Fitting a nanobody to a bacterial carrier domain protein

An arginine sits on a helix at this binding site, its positive charge set among leucines and close to the aromatic side chains of a neighboring strand. The target is a carrier domain-containing protein from Pseudomonadota, possibly just one domain of it, and the binder is a 116-residue nanobody. Every structure and outcome here comes from computation, with no assay behind it.

Target: MQYIAERILLFSEKKCSIRKEVRIRIGVPYPVQQDKVEFSVDRYTSGCRVEIEGIDECGFDLYGMDSLQAVNLASNIEPLIERLSGDYDFFWLSGEPYFDEEDEVD

Starting nanobody: QVQLQESGGGLVQAGGSLRLSCAASGNVSIIYLMGWYRQAPGKEREFVAGIQFGFTLYADSVKGRFTISRDNAKNTVYLQMNSLKPEDTAVYYCAASKFFRPSLYWGQGTQVTVSS

Co-folded model of the target and the binder:
Amino acid sequence: MQYIAERILLFSEKKCSIRKEVRIRIGVPYPVQQDKVEFSVDRYTSGCRVEIEGIDECGFDLYGMDSLQAVNLASNIEPLIERLSGDYDFFWLSGEPYFDEEDEVD
Amino acid sequence: QVQLQESGGGLVQAGGSLRLSCAASGNVSIIYLMGWYRQAPGKEREFVAGIQFGFTLYADSVKGRFTISRDNAKNTVYLQMNSLKPEDTAVYYCAASKFFRPSLYWGQGTQVTVSS
């Protein structure tokens, strides 16, 4: 896949000391063709693919009213990582936690 | 495992309104897309509406009449159906996609019947 941006992080399963790389890639935005989707497509409706490699190989498309919005929505990976943090811990390549961990239960 | 529970179906006269709800439970942390499909007797299941990270999607047949919304805190999506027509009569299924599996997860469905 051609992509326009990439972030490389480390992840581990909860309560596991083994860390592995995960790659998050943002694809080149594209015009959505009405015959390729089940939803109503307007003149500038665009898609942008997000691919993830490392935890499990997967991908999905984010849609927007134009290519700028599609890229903007796809590039906002924080909600995605927050949802995945229920099952995994994420770290920068430096080893620092991706999110600042503050726990009210001590 | 993700479990989807629909509610809000029923019998309504043409021109009326209904609101469907779908609550997700179980391992909900990796659900990124939720939405609705419907299947009328003798027809194939068809897409109705969906919601991603803040972007809503509609089939041509319902655009302008139906509104999908999501309460992230409750992991619940709603389908507000206005200006209902007899051709909207169907079993409505909630659907969800998990991040790591491209397949859809389905609820058991809720019957919507629109009388003329």

Numbering runs sequentially along each chain, without an antibody scheme. The arginine is the target's R83. At the start, the nanobody's CDR3 loop covers the target's F60, L80 and L84, while CDR2 lies along the target's strand from D61 to G64. Mutations are always in the nanobody, and each mutant is built on and compared with the incumbent, the best design so far.

Problem: What does S29G+F53S+L57I do, across CDR1 and CDR2?

Solution: The modelled interface deteriorates sharply, and the nanobody has no reliable placement. S29 only grazes the target's R83, but F53 covers its L62 and P79, and L57 its F39 and Y63. Either hydrophobic contact could be the costly one to disturb.

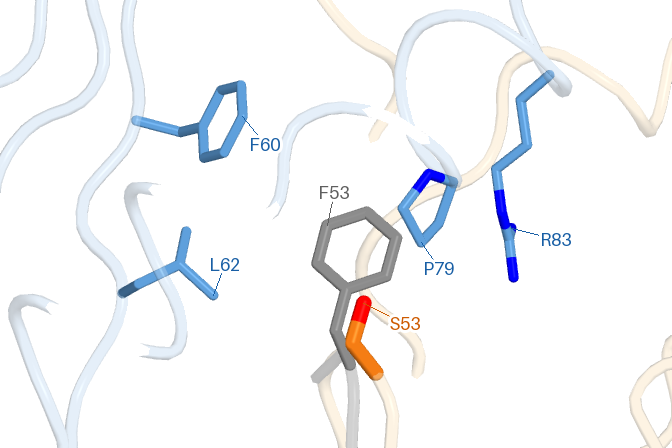
F53S laid onto the earlier design's pose near target F60, L62, P79 and R83, with the old side chain gray, the new one orange and the target's residues blue. These views use one predicted model apiece and draw its polar contacts as dashes; some don't hold up in repeat predictions, and the text doesn't count them.

Problem: What about L57H alone?

Solution: Predicted binding is far weaker, again without a dependable pose. Leucine rests against the target's F39 and Y63, and a polar, rigid histidine probably fits those rings poorly.

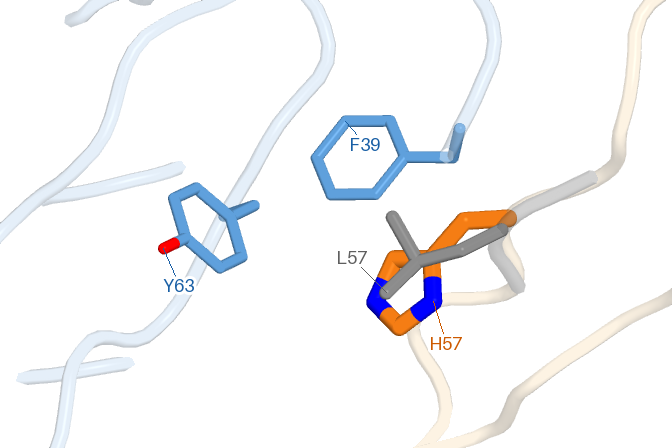
L57H beside target F39 and Y63.

Problem: How does S29D+L57V+Y58V fare?

Solution: It is computed to be highly unfavorable, with no trustworthy complex. Valine may be too short at 57. The nanobody's Y58 bonds to the target's S40 through its backbone, so that side chain's role is unclear, as is the effect of an acid at 29.

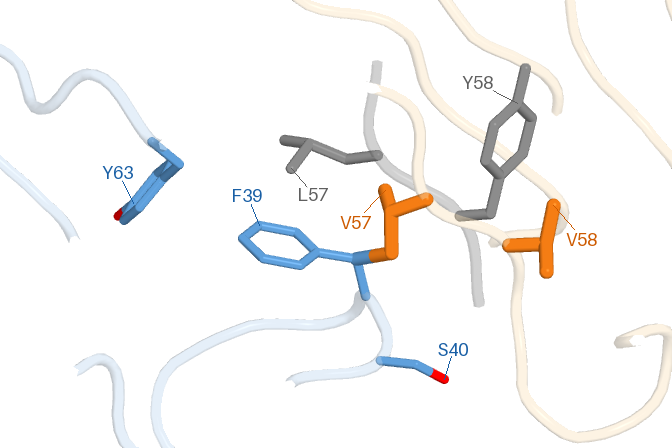
L57V and Y58V near target F39, S40 and Y63.

Problem: And L57Y+Y58L+F99K, which reaches into CDR3?

Solution: The interface deteriorates so far that the model cannot settle on an arrangement. F99 lies against the target's F60, L80 and L84, and lysine would bring a positive charge near its R83. Tyrosine's bulk at 57 is another suspect. The starting design remains the incumbent.

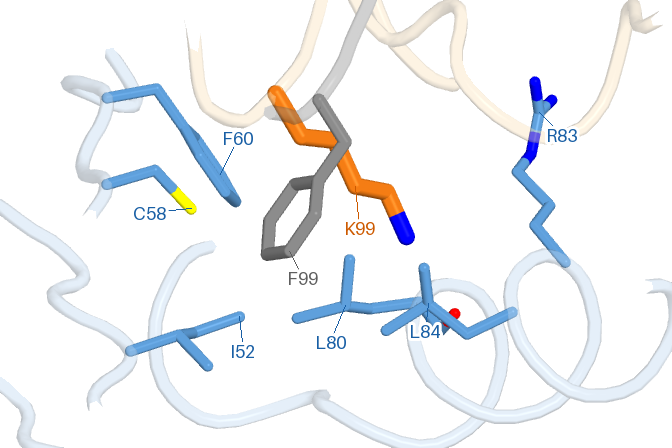
F99K laid onto the earlier design's pose, among target I52, C58, F60, L80, R83 and L84.

Problem: What happens with F53V in CDR2?

Solution: The modelled interface improves, and this mutant becomes the incumbent. Valine keeps the contact with the target's L62 but gives up P79. The nanobody's Q52 settles against the target's Y63, and its R70 no longer sits near the like-charged R83. Hydrogen bonds to the target's E38 and D61 disappear, but the smaller side chain may seat the loop better.

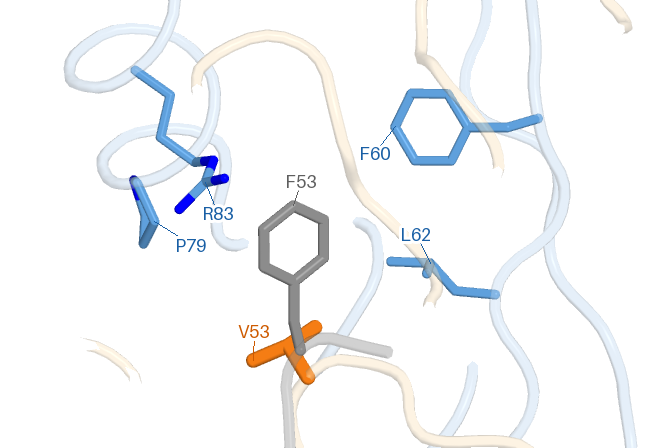
F53V near target F60, L62, P79 and R83.

Problem: What does I30F+F99E+P102E do to CDR1 and CDR3?

Solution: Predicted binding is stronger, and all three mutations carry forward. Where I30 has no lasting contact, F30 covers the target's L80, R83 and L84. E99 still touches the target's F60 and adds a salt bridge to R83, while position 102 stays off the interface. Plausibly one loop takes over the hydrophobic patch as the other pairs with the charge, though the credit cannot be divided.

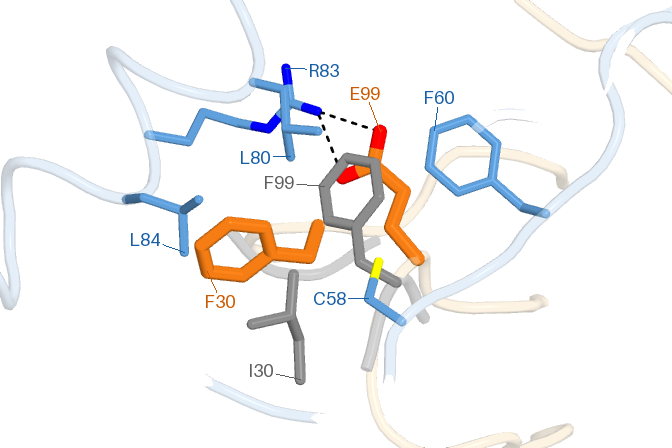
F99E and I30F with target C58, F60, L80, R83 and L84.

Problem: What comes of L57M+K98S+F100L, in CDR2 and CDR3?

Solution: Predicted binding is essentially unchanged, so the incumbent stays. M57 touches the target's F39 but not Y63, and position 98 engages nothing. F100 reaches the target's I52, C58, L80 and L84, whereas leucine keeps only L84. A new bond from the nanobody's G54 backbone to the target's Q69 may offset the losses.

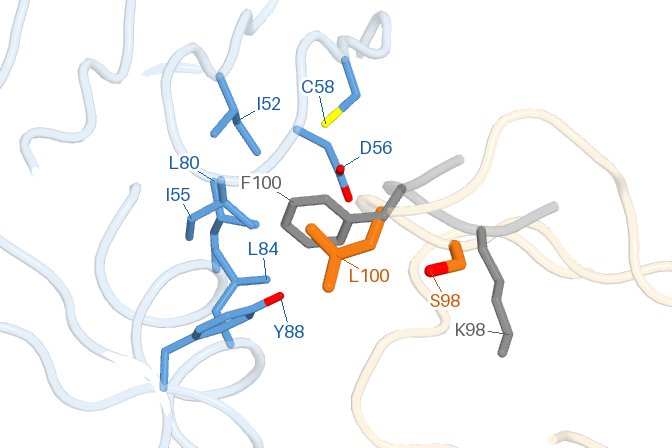
F100L and K98S near target I52, I55, D56, C58, L80, L84 and Y88.

Problem: How about Y58L+A59V+E99L, in the same two loops?

Solution: This is computed to be unfavorable. The backbone bond from 58 to the target's S40 survives and 59 stays peripheral, but framework contacts with S40 thin out. L99 keeps the target's F60 and cannot pair with R83, a likely cost.

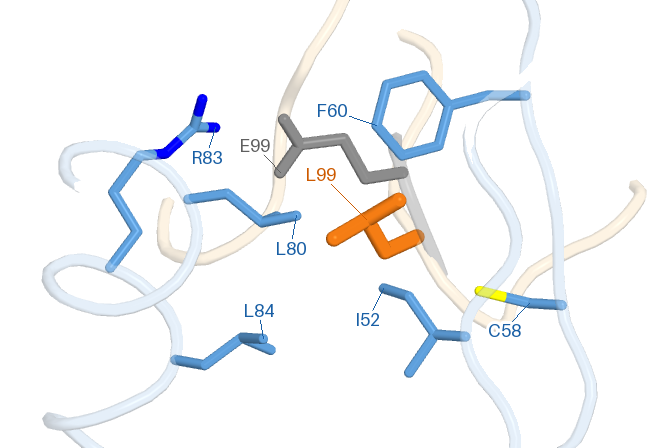
E99L among target I52, C58, F60, L80, R83 and L84.

Problem: What does G54D+L57M+F100L bring?

Solution: The modelled interface deteriorates. G54 sits just beside the target's Q69 and L73, and aspartate finds no partner there. M57 again loses the target's Y63, and L100 loses L80. Since both also appear in the neutral mutant, suspicion leans toward the aspartate.

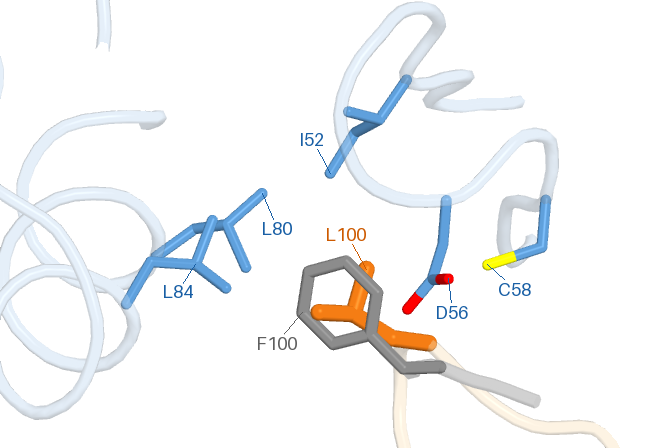
F100L near target I52, D56, C58, L80 and L84.

Problem: What about Y32W+V53I+E99V, one mutation in each CDR?

Solution: Predicted binding is weaker. Tryptophan meets the target's F60 and L62 just as tyrosine does, and I53 merely brushes its L73. V99 touches the target's F60 and L80 but drops the salt bridge, which a few new contacts elsewhere apparently cannot replace.

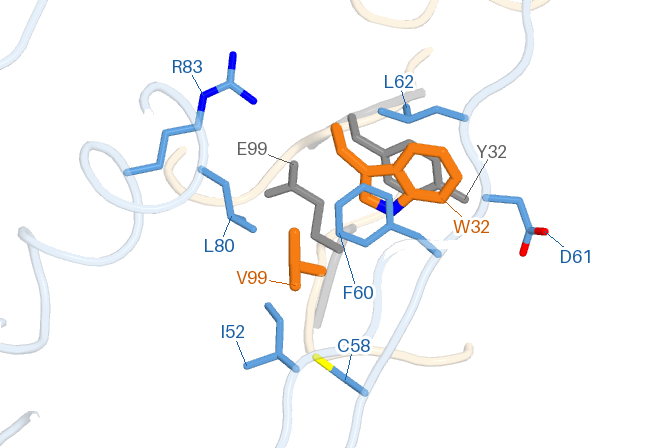
E99V and Y32W with target I52, C58, F60, D61, L62, L80 and R83.

Problem: What does E99D do by itself?

Solution: It is computed to be unfavorable. Aspartate keeps the charge but is one carbon shorter, and it loses both the target's F60 and the salt bridge to R83. Reach seems to matter as well as charge.

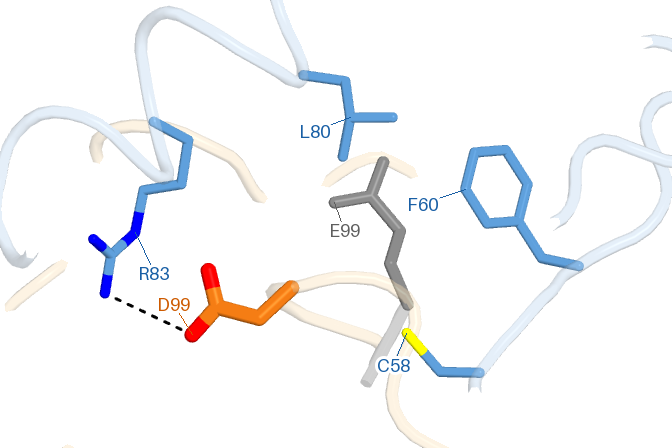
E99D near target C58, F60, L80 and R83.

Problem: How does F30L+G54V+F55M fare, in CDR1 and CDR2?

Solution: The modelled interface deteriorates. M55 preserves phenylalanine's contacts with the target's Y63, G64 and M65, and V54 gains its L73. L30, however, only skims the target's L84, so some of the cost probably lies in uncovering the helix.

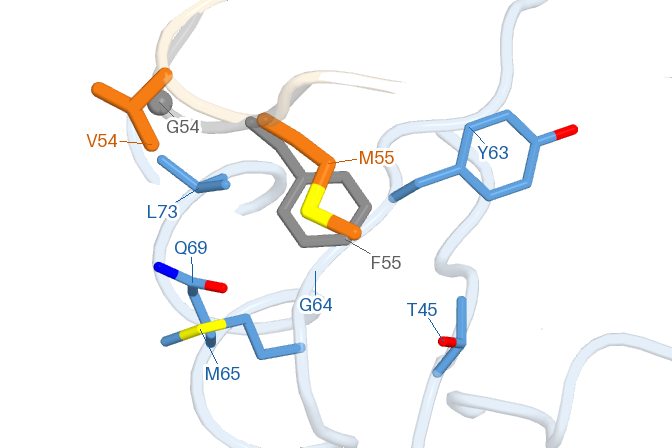
F55M and G54V with target T45, Y63, G64, M65, Q69 and L73.

Problem: And F55M+L57I+A59S, all in CDR2?

Solution: Predicted binding is much weaker, and no credible pose emerges. Both F55 and L57, which lean on the target's Y63, are replaced. Since M55 holds its contacts in the previous mutant and A59 is peripheral, isoleucine's branching near the backbone is a reasonable suspect.

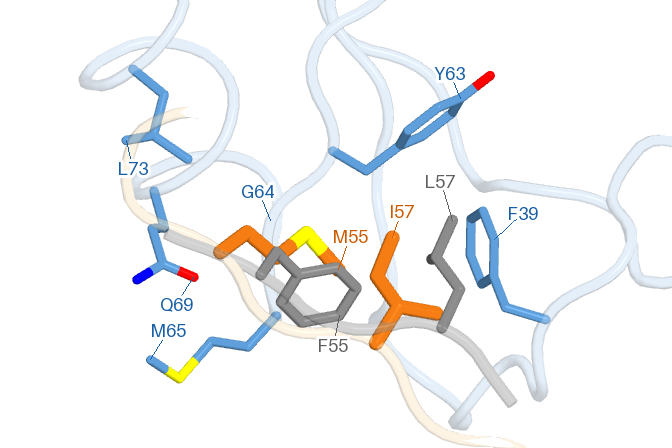
F55M and L57I near target F39, Y63, G64, M65, Q69 and L73.

Problem: What results from L57M+S97K+K98S?

Solution: The modelled interface improves, making this the incumbent. M57 keeps the target's F39 and releases Y63. The nanobody's F55 trades the target's M65 for F39, and its G54 backbone bonds to Q69. CDR3 positions 97 and 98 have no stable target contact. This differs from the neutral mutant only in having K97 and retaining F100, so either or both could explain the advantage.

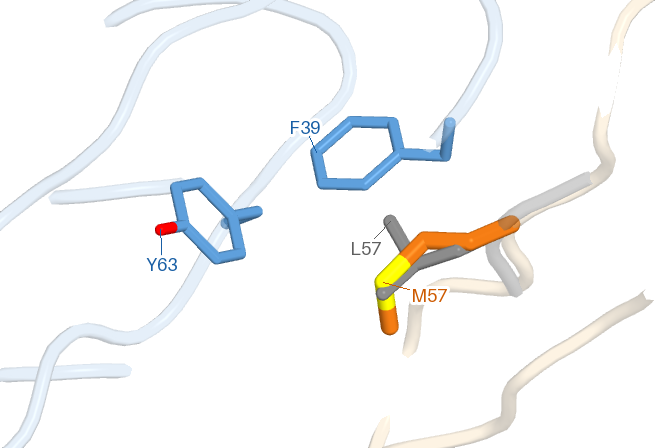
L57M beside target F39 and Y63.

Problem: What does F30W+Y58H+E99D do across the three loops?

Solution: Predicted binding is weaker. W30 leaves the target's L80 and R83 for D87, keeping L84, and the nanobody's S29 loses a backbone bond to R83. H58 still bonds to the target's S40. D99 manages the salt bridge this time but loses L80, so poorer coverage of the helix may be responsible.

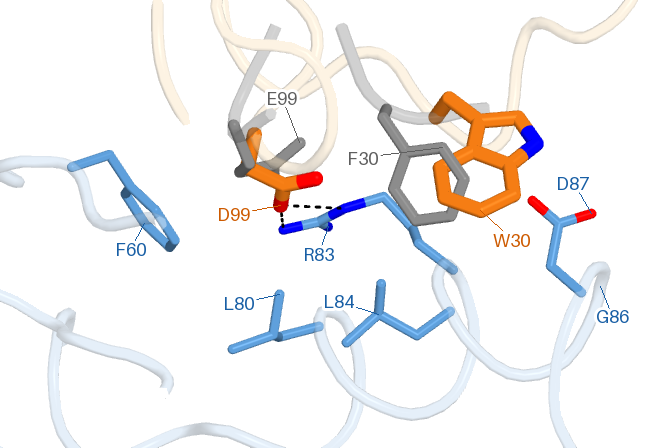
E99D and F30W with target F60, L80, R83, L84, G86 and D87.

Problem: What about Q52R in CDR2?

Solution: It is computed to be strongly unfavorable, leaving the placement uncertain. Glutamine nestles against the target's L62 and Y63 and hydrogen-bonds to the Y63 backbone. A long, charged arginine probably cannot fit there.

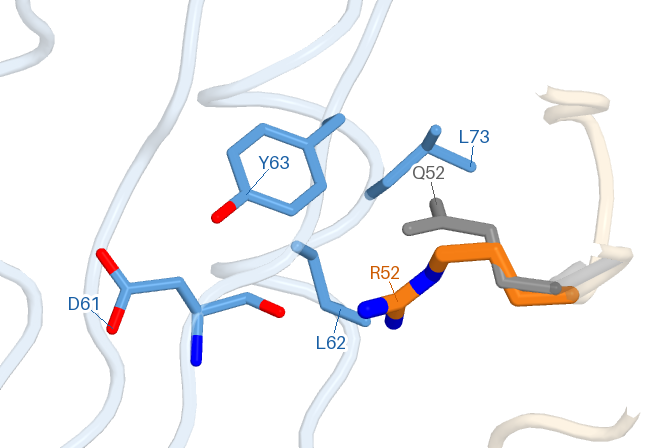
Q52R laid onto the earlier design's pose, near target D61, L62, Y63 and L73.

Problem: How does V53Y+T56K+F100L turn out?

Solution: The modelled interface deteriorates greatly. Y53 gains the target's L62 and position 56 stays out of contact, but CDR2 loses its bond to the target's Q69, perhaps displaced by the ring. L100 again holds only the target's L84.

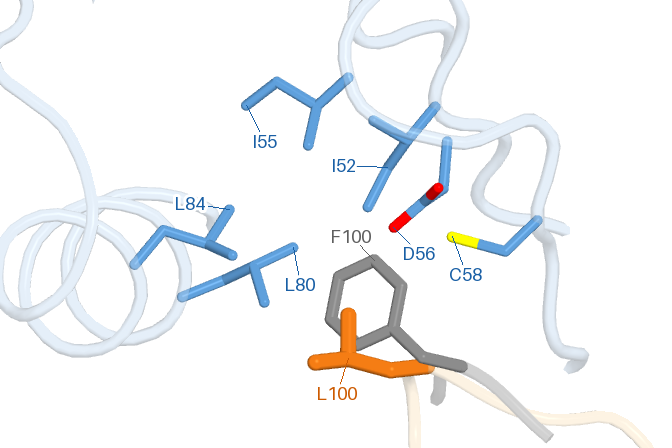
F100L near target I52, I55, D56, C58, L80 and L84.

Problem: What happens with G54T+F55I+F100L?

Solution: Predicted binding is far weaker. T54 loses the bond to the target's Q69, I55 largely lets go of its F39, Y63 and G64, and L100 retains just L84. Both CDR2 and CDR3 loosen, so no one mutation can take the blame.

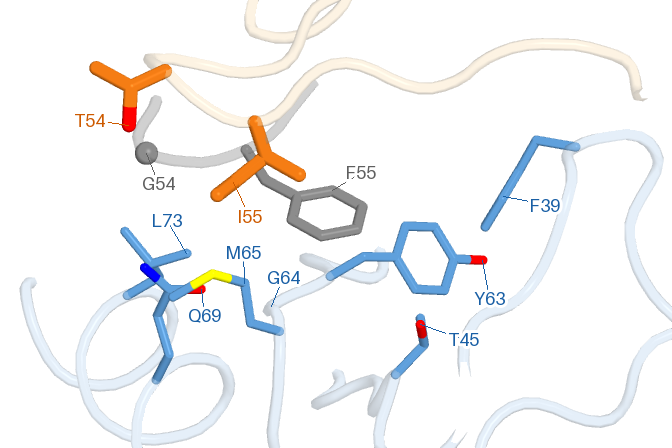
F55I and G54T with target F39, T45, Y63, G64, M65, Q69 and L73.

Problem: What does G54A do alone?

Solution: The modelled interface deteriorates sharply. The added methyl touches the target's L73, but the backbone bond to its Q69 disappears, and the nanobody's Q52 no longer rests against Y63. The loop probably needs glycine's small size or backbone freedom, consistent with the setbacks involving aspartate, valine and threonine here.

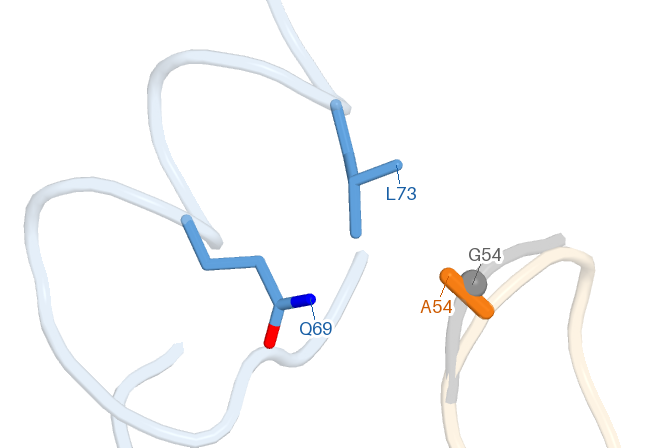
G54A beside target Q69 and L73.

The best design overall carries I30F+F53V+L57M+S97K+K98S+F99E+P102E. Its predicted binding is far stronger than at the start, and its interface is modelled with confidence.

Final nanobody: QVQLQESGGGLVQAGGSLRLSCAASGNVSFIYLMGWYRQAPGKEREFVAGIQVGFTMYADSVKGRFTISRDNAKNTVYLQMNSLKPEDTAVYYCAAKSEFRESLYWGQGTQVTVSS

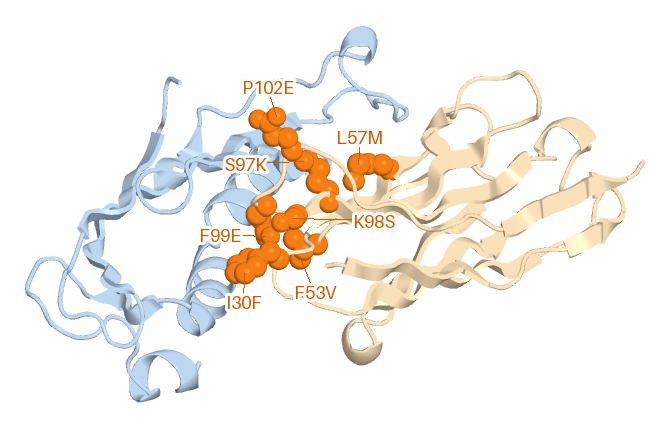
The whole final complex, with the target pale blue, the binder pale orange and the side chains that differ from the start as orange spheres.

Around the target's R83, the predictions favor hydrophobic cover together with an opposite charge. Phenylalanine at nanobody position 30 lies over the target's L80, R83 and L84, and another at 100 spans its I52, C58, L80 and L84. Glutamate at 99 reaches the arginine while touching the target's F60, which the nanobody's Y32 also covers.

Along the target's L62 to G64, the predictions favor a closely fitted CDR2: glutamine at 52, a small valine at 53, glycine at 54, phenylalanine at 55, and methionine or leucine at 57 against the target's F39. The nanobody's Y58 backbone and framework residues Y37, F47, D60 and K63 hold the target's loop from E38 to D42.

The clearest mutations to avoid, each computed to be unfavorable alone, are Q52R, G54A, L57H and E99D. Evidence from combined mutants also argues against rings or beta-branched side chains at 57, an uncharged replacement for the glutamate at 99, and leucine in place of the phenylalanines at 30 and 100.